The chemical problem at this site on a Bacillota cytidine deaminase is how to cover exposed hydrophobic side chains while accommodating the charges around them. A helix presents isoleucine and leucine among glutamates, and the neighbouring strands and loops mix acidic, basic and nonpolar groups. The binder is a nanobody, numbered sequentially along its chain. All structures and binding effects described here are inferred by computation, and none has been measured.

Target sequence: MNKELLIQKSIEALELSYSPYSHFRVGAAILLKDGNIIQGANIENASYGLTMCAERNTVFRTILSGYKTEDMVALALCADADEVPYPCGACRQVLSELFPLDAPIYVHNTRGKILETTVKELLPYIFNKENMD

Starting nanobody: QVQLVETGGGLVQAGGSLRLSCATSGFIFKYYPMGWYRQAPGKERELVASIDVDGDTKYADSVKGRFTISRDNAKNTISLEMNSLKPDDTAVYYCNIYYEYLEGFNNWGQGTQVTVSS

Computed backbone of the complex, before any changes:
Amino acid sequence: MNKELLIQKSIEALELSYSPYSHFRVGAAILLKDGNIIQGANIENASYGLTMCAERNTVFRTILSGYKTEDMVALALCADADEVPYPCGACRQVLSELFPLDAPIYVHNTRGKILETTVKELLPYIFNKENMD
Amino acid sequence: QVQLVETGGGLVQAGGSLRLSCATSGFIFKYYPMGWYRQAPGKERELVASIDVDGDTKYADSVKGRFTISRDNAKNTISLEMNSLKPDDTAVYYCNIYYEYLEGFNNWGQGTQVTVSS
């Protein structure tokens, strides 16, 4: 897996952010098994409840591009901020359905912090398809 | 592709000074925390200094007060000003993208040799 390229693409994705209200930019990138990388970023709305986080945008874009969950290898999230951008609860739930539970998620910032996690670690008692039966 | 080119090394007497430079390309430099590393013969590569996008710096204890890291976002370069050099500073010096708990990106340059004679 090309972790360095994935991190680089999540940083480039900061340029895709629409964040005129908070000025808080988050870039995201998903690495696929075929070597392609799909990028996305946060898209704010003046009504903050309508703001779309970077990881959700990117997973949706990946699915709409014709990929399946099993094609996704890793996710990177980058914030231009002092703190690393852990997904919010709603985005963790979206990822639990659409992103592989054990695939690495790199959360990093422009200040030299980077952590690795997974959906499984973020939601240890998740509700998903496998638990519905 | 990330490219890193180190220059400014050389032979210098103990107590002397050198200024290293690192030219970068293949990434949007202003978004990347950067570091200088060094590797002495027979030793592992170690972080010497780092600088983030806000200009906040960190230094290894062995060089604190003697070395200064800086960045120039207009030129896509980082620099290491080395003063009061000691024979123990003899090493090949490398720049790279810096993250805590990572060994840097796998795009290492050739480095620049610094040799401090006693």

Each round makes one substitution in the parent sequence, meaning the best design so far, and is compared with it.

Round 1 changes the binder's Phe27 to Asp in CDR1, where the ring only grazes target Gln8. The variant ranks far worse, and no reliable binding pose emerges. So little contact hardly explains the loss. A phenylalanine here often supports the fold of CDR1, which a small charged residue may be unable to do.

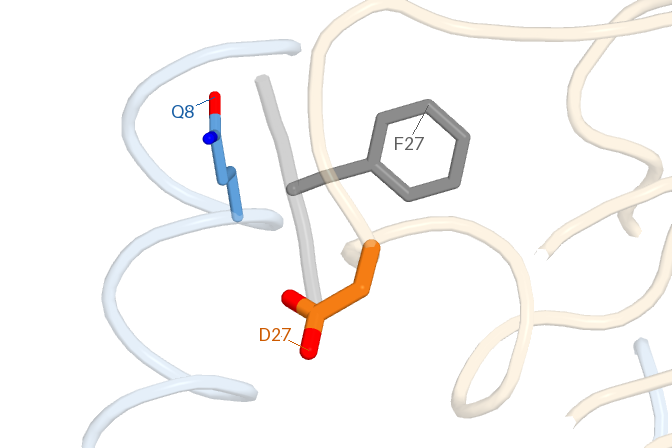
Phe27 to Asp near Gln8, with the variant laid onto the earlier pose, the old side chain in gray, the new one in orange and target residues in blue. Here and below, any dashes link polar atoms that lie close in one sampled model; some don't hold up in repeat predictions, and the text doesn't count them.

Round 2 takes Val53 to Tyr. This CDR2 valine rests against Thr110 and Arg111 in a target loop. Predicted affinity decreases sharply, and the nanobody can no longer be placed with confidence. The likely trouble is bulk, with a large ring going where a compact side chain sat.

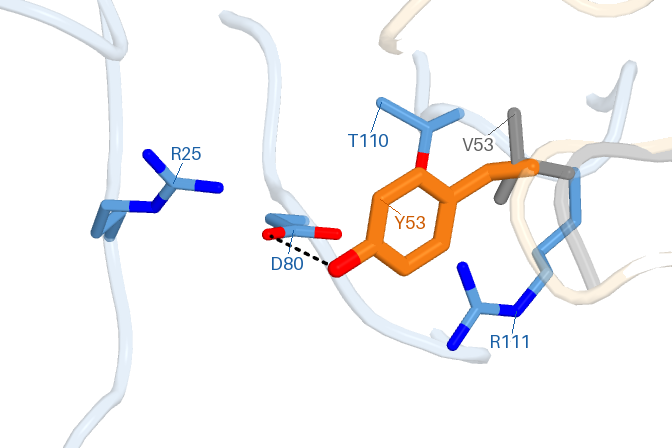
Val53 to Tyr, with target Arg25, Asp80, Thr110 and Arg111.

In round 3, the substitution is Tyr99 to Leu in CDR3. The tyrosine lies against target Ile7, His108, Gly112, Lys113 and Ile114, and hydrogen bonds to His108. Leucine comes out behind in the prediction. It keeps Ile7, Gly112 and Ile114 but loses Lys113 and all contact with His108. Nearby, binder Glu100 picks up Lys113, and Tyr101 replaces Leu102 against Ile114. Hydrophobicity alone seems a poor replacement for a ring that spans helix and strands and carries a hydroxyl.

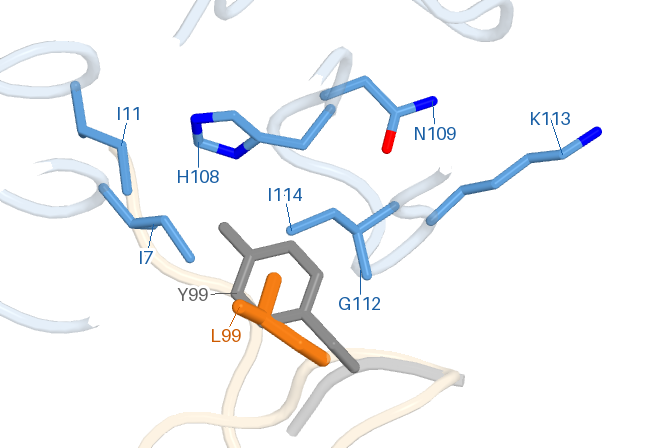
Tyr99 to Leu among target Ile7, His108, Gly112, Lys113 and Ile114.

Round 4 changes Tyr101 to Gly, at a CDR3 position that makes no persistent contact with the target. This one ranks better and becomes the parent sequence. Glycine makes no steady contact either, so the interface offers no direct explanation. Its backbone freedom may help the loop turn while the neighbouring residues stay engaged.

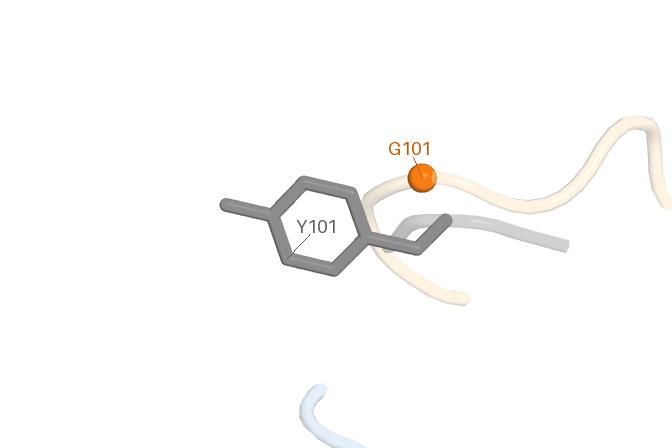
Tyr101 to Gly, with no target residue close enough to be drawn.

Round 5 substitutes Asn106 to Ser in CDR3, where the asparagine hydrogen bonds to target Glu4 through its backbone only. The change is predicted to improve binding and is carried forward alongside Gly101. Serine keeps the backbone bond and adds one from its side chain. A short hydroxyl next to a backbone NH is a familiar way to hold a carboxylate, and that probably accounts for the gain.

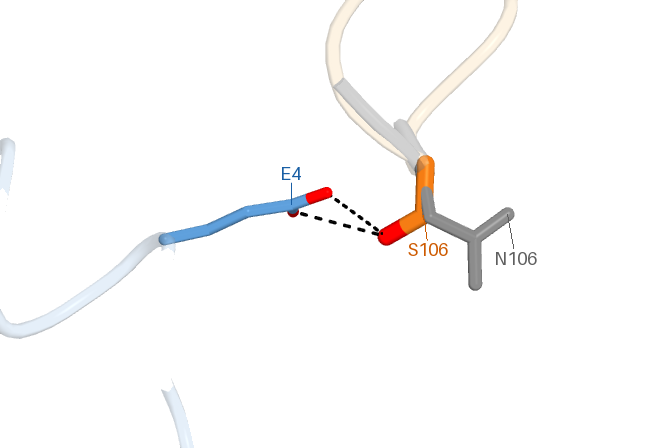
Asn106 to Ser beside target Glu4.

Round 6 tries Val53 to Pro, replacing the CDR2 side chain that touches target Thr110 and Arg111. Predicted affinity is essentially unchanged, so the parent sequence keeps valine. Proline holds on to Thr110 but lets go of Arg111. Taken with the tyrosine result, this suggests that staying compact matters more here than touching the arginine.

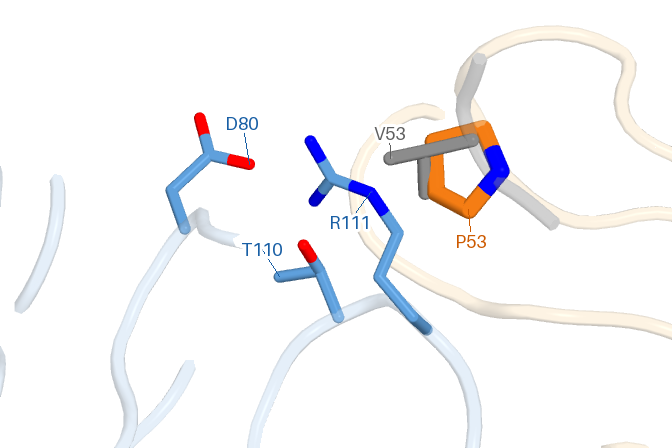
Val53 to Pro, with target Asp80, Thr110 and Arg111.

Round 7 is Ser106 to Thr, where the binder's serine holds target Glu4 by both backbone and side chain. The variant ranks worse. Threonine still offers its side-chain hydrogen bond, but the backbone bond is gone. Its extra methyl group may shift the local geometry, leaving serine as the only residue tried here that makes both.

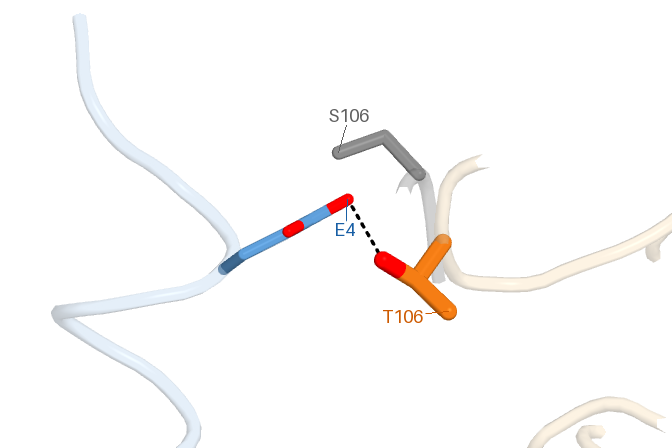
Ser106 to Thr beside target Glu4.

Round 8 changes Tyr99 to Val, replacing the CDR3 ring that reaches from target Ile7 to His108, Gly112, Lys113 and Ile114. The substitution is predicted to impair binding. Valine touches only Ile114, and the loosening spreads: binder Leu102 leaves Ile114, Phe105 leaves Ile7, and Tyr31 stops packing against Arg25. As with leucine, an aliphatic side chain appears unable to fill the space or supply the bond to His108.

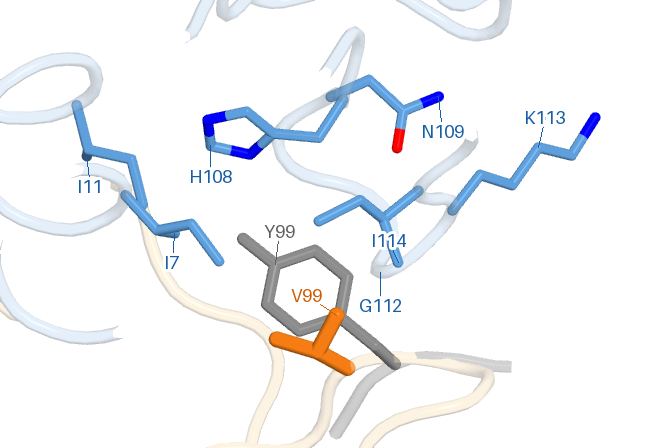
Tyr99 to Val among target Ile7, His108, Gly112, Lys113 and Ile114.

In round 9, the substitution is Tyr32 to Trp. This CDR1 tyrosine sits on Gln8 and Ile11 of the target helix. Tryptophan comes out far behind in the prediction. It keeps those contacts and reaches Ile7, but binder Tyr99 and Phe105 both lose Ile7. The larger ring seems to crowd CDR3 off that hydrophobic spot, and a new hydrogen bond from Tyr99 to the backbone of target Asn109 does not make up for it.

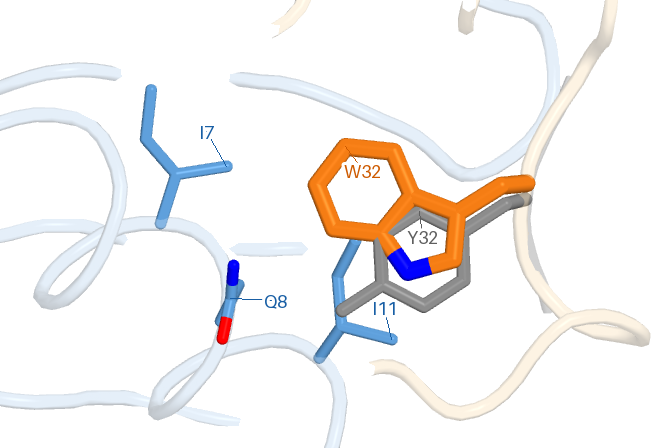
Tyr32 to Trp against target Ile7, Gln8 and Ile11.

Round 10 takes Tyr31 to Lys in CDR1. The tyrosine covers target Ile11, Leu14, Glu15 and Arg25, with hydrogen bonds to Glu15 and Arg25. Predicted affinity decreases greatly. Lysine keeps Ile11 and forms a salt bridge with Glu15, but Leu14 and Arg25 are lost, and binder Ile28 comes away from Glu12. An exposed ion pair is probably a poor trade for a ring that covers nonpolar surface and bonds with both an acid and a base.

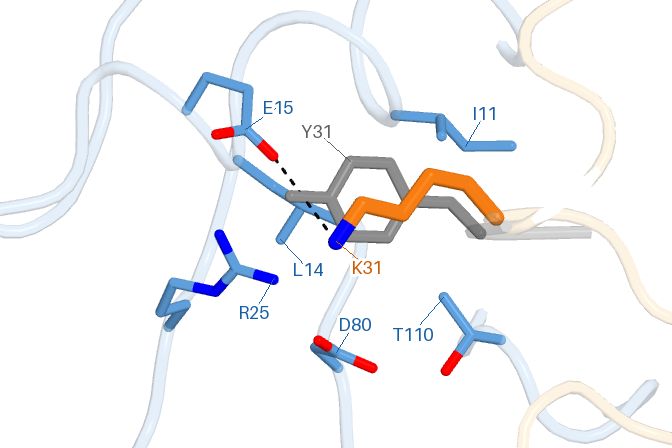
Tyr31 to Lys, with target Ile11, Leu14, Glu15 and Arg25.

Round 11 substitutes Phe105 to Gln in CDR3, where the ring leans on target Glu4 and Ile7. The result ranks much worse, with no dependable pose to inspect. A flexible polar amide is presumably a poor cover for Ile7, and the ring may also help hold CDR3 in shape.

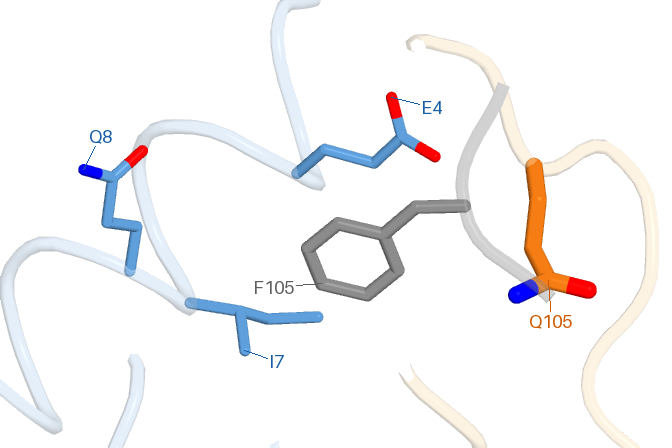
Phe105 to Gln, with target Glu4, Ile7 and Gln8.

Round 12 changes Asp52 to Gln. This CDR2 aspartate lies against target Arg111. The variant comes out behind in the prediction. Glutamine retains that contact and adds a hydrogen bond to the arginine's backbone, and binder Asp54 is no longer close to the like-charged target Asp82. However, Val53 loses Thr110 and Tyr99 loses Ile7. The longer side chain may nudge the nanobody out of position, and it removes a negative charge beside the arginine.

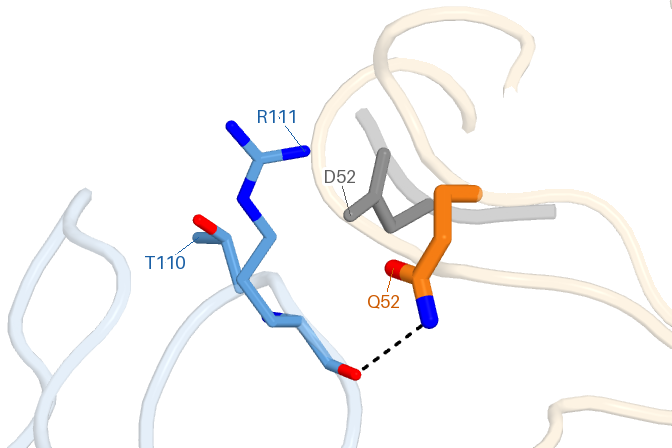
Asp52 to Gln, with target Thr110 and Arg111.

Round 13 tries Tyr99 to Asp, at the CDR3 position that bonds to target His108 and contacts Ile7, Gly112, Lys113 and Ile114. This is predicted to impair binding severely, and the complex has no trustworthy pose. Aspartate lacks the ring's reach, as leucine and valine do, and it also puts a charge between isoleucines. The cost of shielding that charge from water may explain why it fares worst of the three.

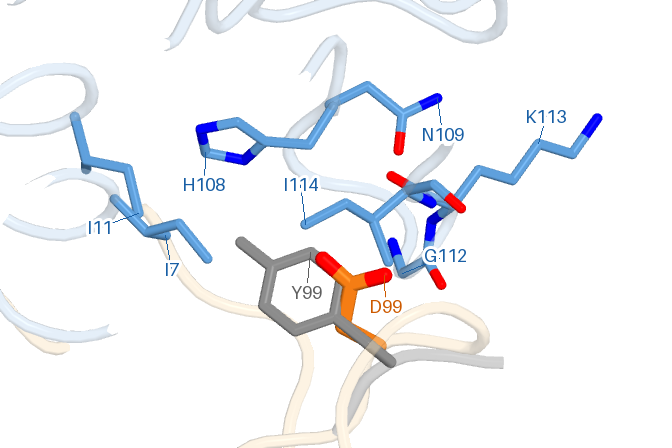
Tyr99 to Asp laid onto the earlier pose, among target Ile7, His108, Gly112, Lys113 and Ile114.

Round 14 is Asp52 to Trp, again replacing the CDR2 acid next to target Arg111. It ranks far worse. Like glutamine, tryptophan touches Arg111 and bonds to its backbone, while binder Asp54 clears Asp82 and now packs against the arginine. Yet both Tyr99 and Phe105 lose Ile7. Both replacements remove the charge and the larger one costs more, which suggests that bulk here pries CDR3 away from the helix.

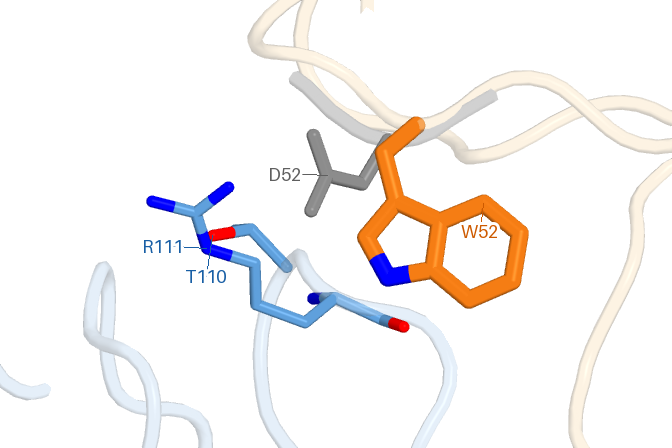
Asp52 to Trp, with target Thr110 and Arg111.

Round 15 changes Pro33 to Ala in CDR1, where the proline presses against target Thr110, Arg111 and Gly112. Predicted affinity increases, and Ala33 joins Gly101 and Ser106 in the parent sequence. Alanine only brushes the same residues, so added contact is not the explanation. It may relieve crowding against this target loop, or release a backbone constraint imposed by proline.

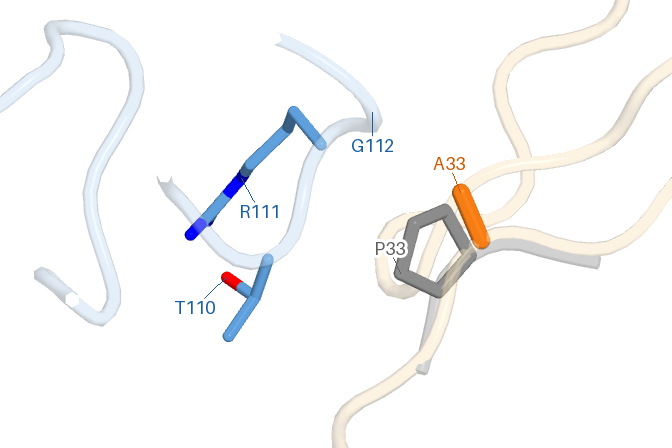
Pro33 to Ala facing target Thr110, Arg111 and Gly112.

Round 16 takes Phe27 to Pro, at the CDR1 position that makes only glancing contact with target Gln8. The variant comes out well behind in the prediction, and its placement is uncertain. Aspartate and proline differ greatly but both remove the ring, which supports the inference that Phe27 has a structural job within the nanobody.

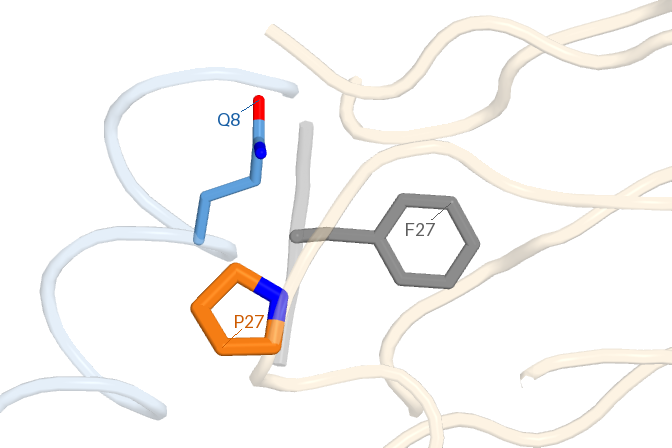
Phe27 to Pro laid onto the earlier pose, near target Gln8.

Round 17 substitutes Tyr98 to Trp in CDR3, where the tyrosine rests on target Gly112. Predicted affinity decreases steeply. Tryptophan has no lasting target contact, and the interface rearranges. Binder Tyr31 stops packing against Glu15 and Arg25 and meets Asp80, while Asp52 leaves Arg111. Binder Lys30 gains a salt bridge with Glu15 but also approaches the like-charged Arg25. The bigger ring apparently cannot be accommodated in the original pose.

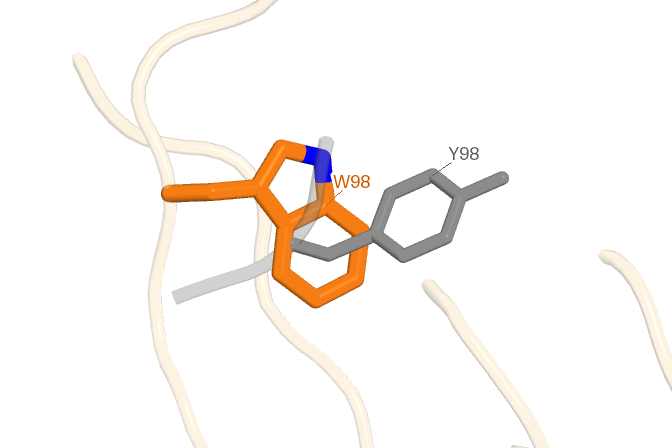
Tyr98 to Trp, with the old binder laid onto the new pose and no target residue close enough to be drawn.

The best design overall is the round 15 sequence, carrying Pro33 to Ala, Tyr101 to Gly and Asn106 to Ser. It ranks far better than the starting nanobody, and its interface is predicted with confidence.

Final nanobody: QVQLVETGGGLVQAGGSLRLSCATSGFIFKYYAMGWYRQAPGKERELVASIDVDGDTKYADSVKGRFTISRDNAKNTISLEMNSLKPDDTAVYYCNIYYEGLEGFSNWGQGTQVTVSS

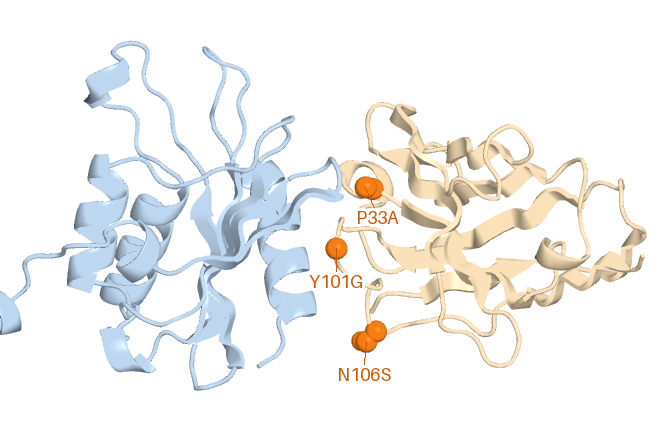
The whole final complex, with the target in pale blue, the binder in pale orange and the side chains that differ from the start as orange spheres.

For this target, the predictions favor an interface carried by aromatic rings of the right size. Binder Tyr31 covers target Ile11 and Leu14 while bonding to Glu15 and Arg25. Tyr99 spans Ile7 and Ile114 and bonds to His108, Phe105 shares Ile7, and Tyr32 and Tyr98 rest on Ile11 and Gly112. Phe27 is worth keeping despite its minimal contact. Around these, the final model has binder Ile28 on target Glu12, Leu102 on Ile114, a backbone bond from Glu100 to Gly112, and a salt bridge from Asp54 to Arg111, though none of those positions is varied.

Elsewhere, the predictions favor small side chains. Facing the target's Thr110 to Gly112 loop, that means alanine at binder position 33, aspartate at 52 and valine or proline at 53. In CDR3 it means glycine at 101 and serine at 106, where backbone and hydroxyl together hold target Glu4. Avoid trading the key rings for aliphatic, polar or charged residues, enlarging Tyr32 or Tyr98, or adding bulk at 52 or 53. Be especially wary of a new hydrogen bond or salt bridge that comes at the expense of packing against the target helix.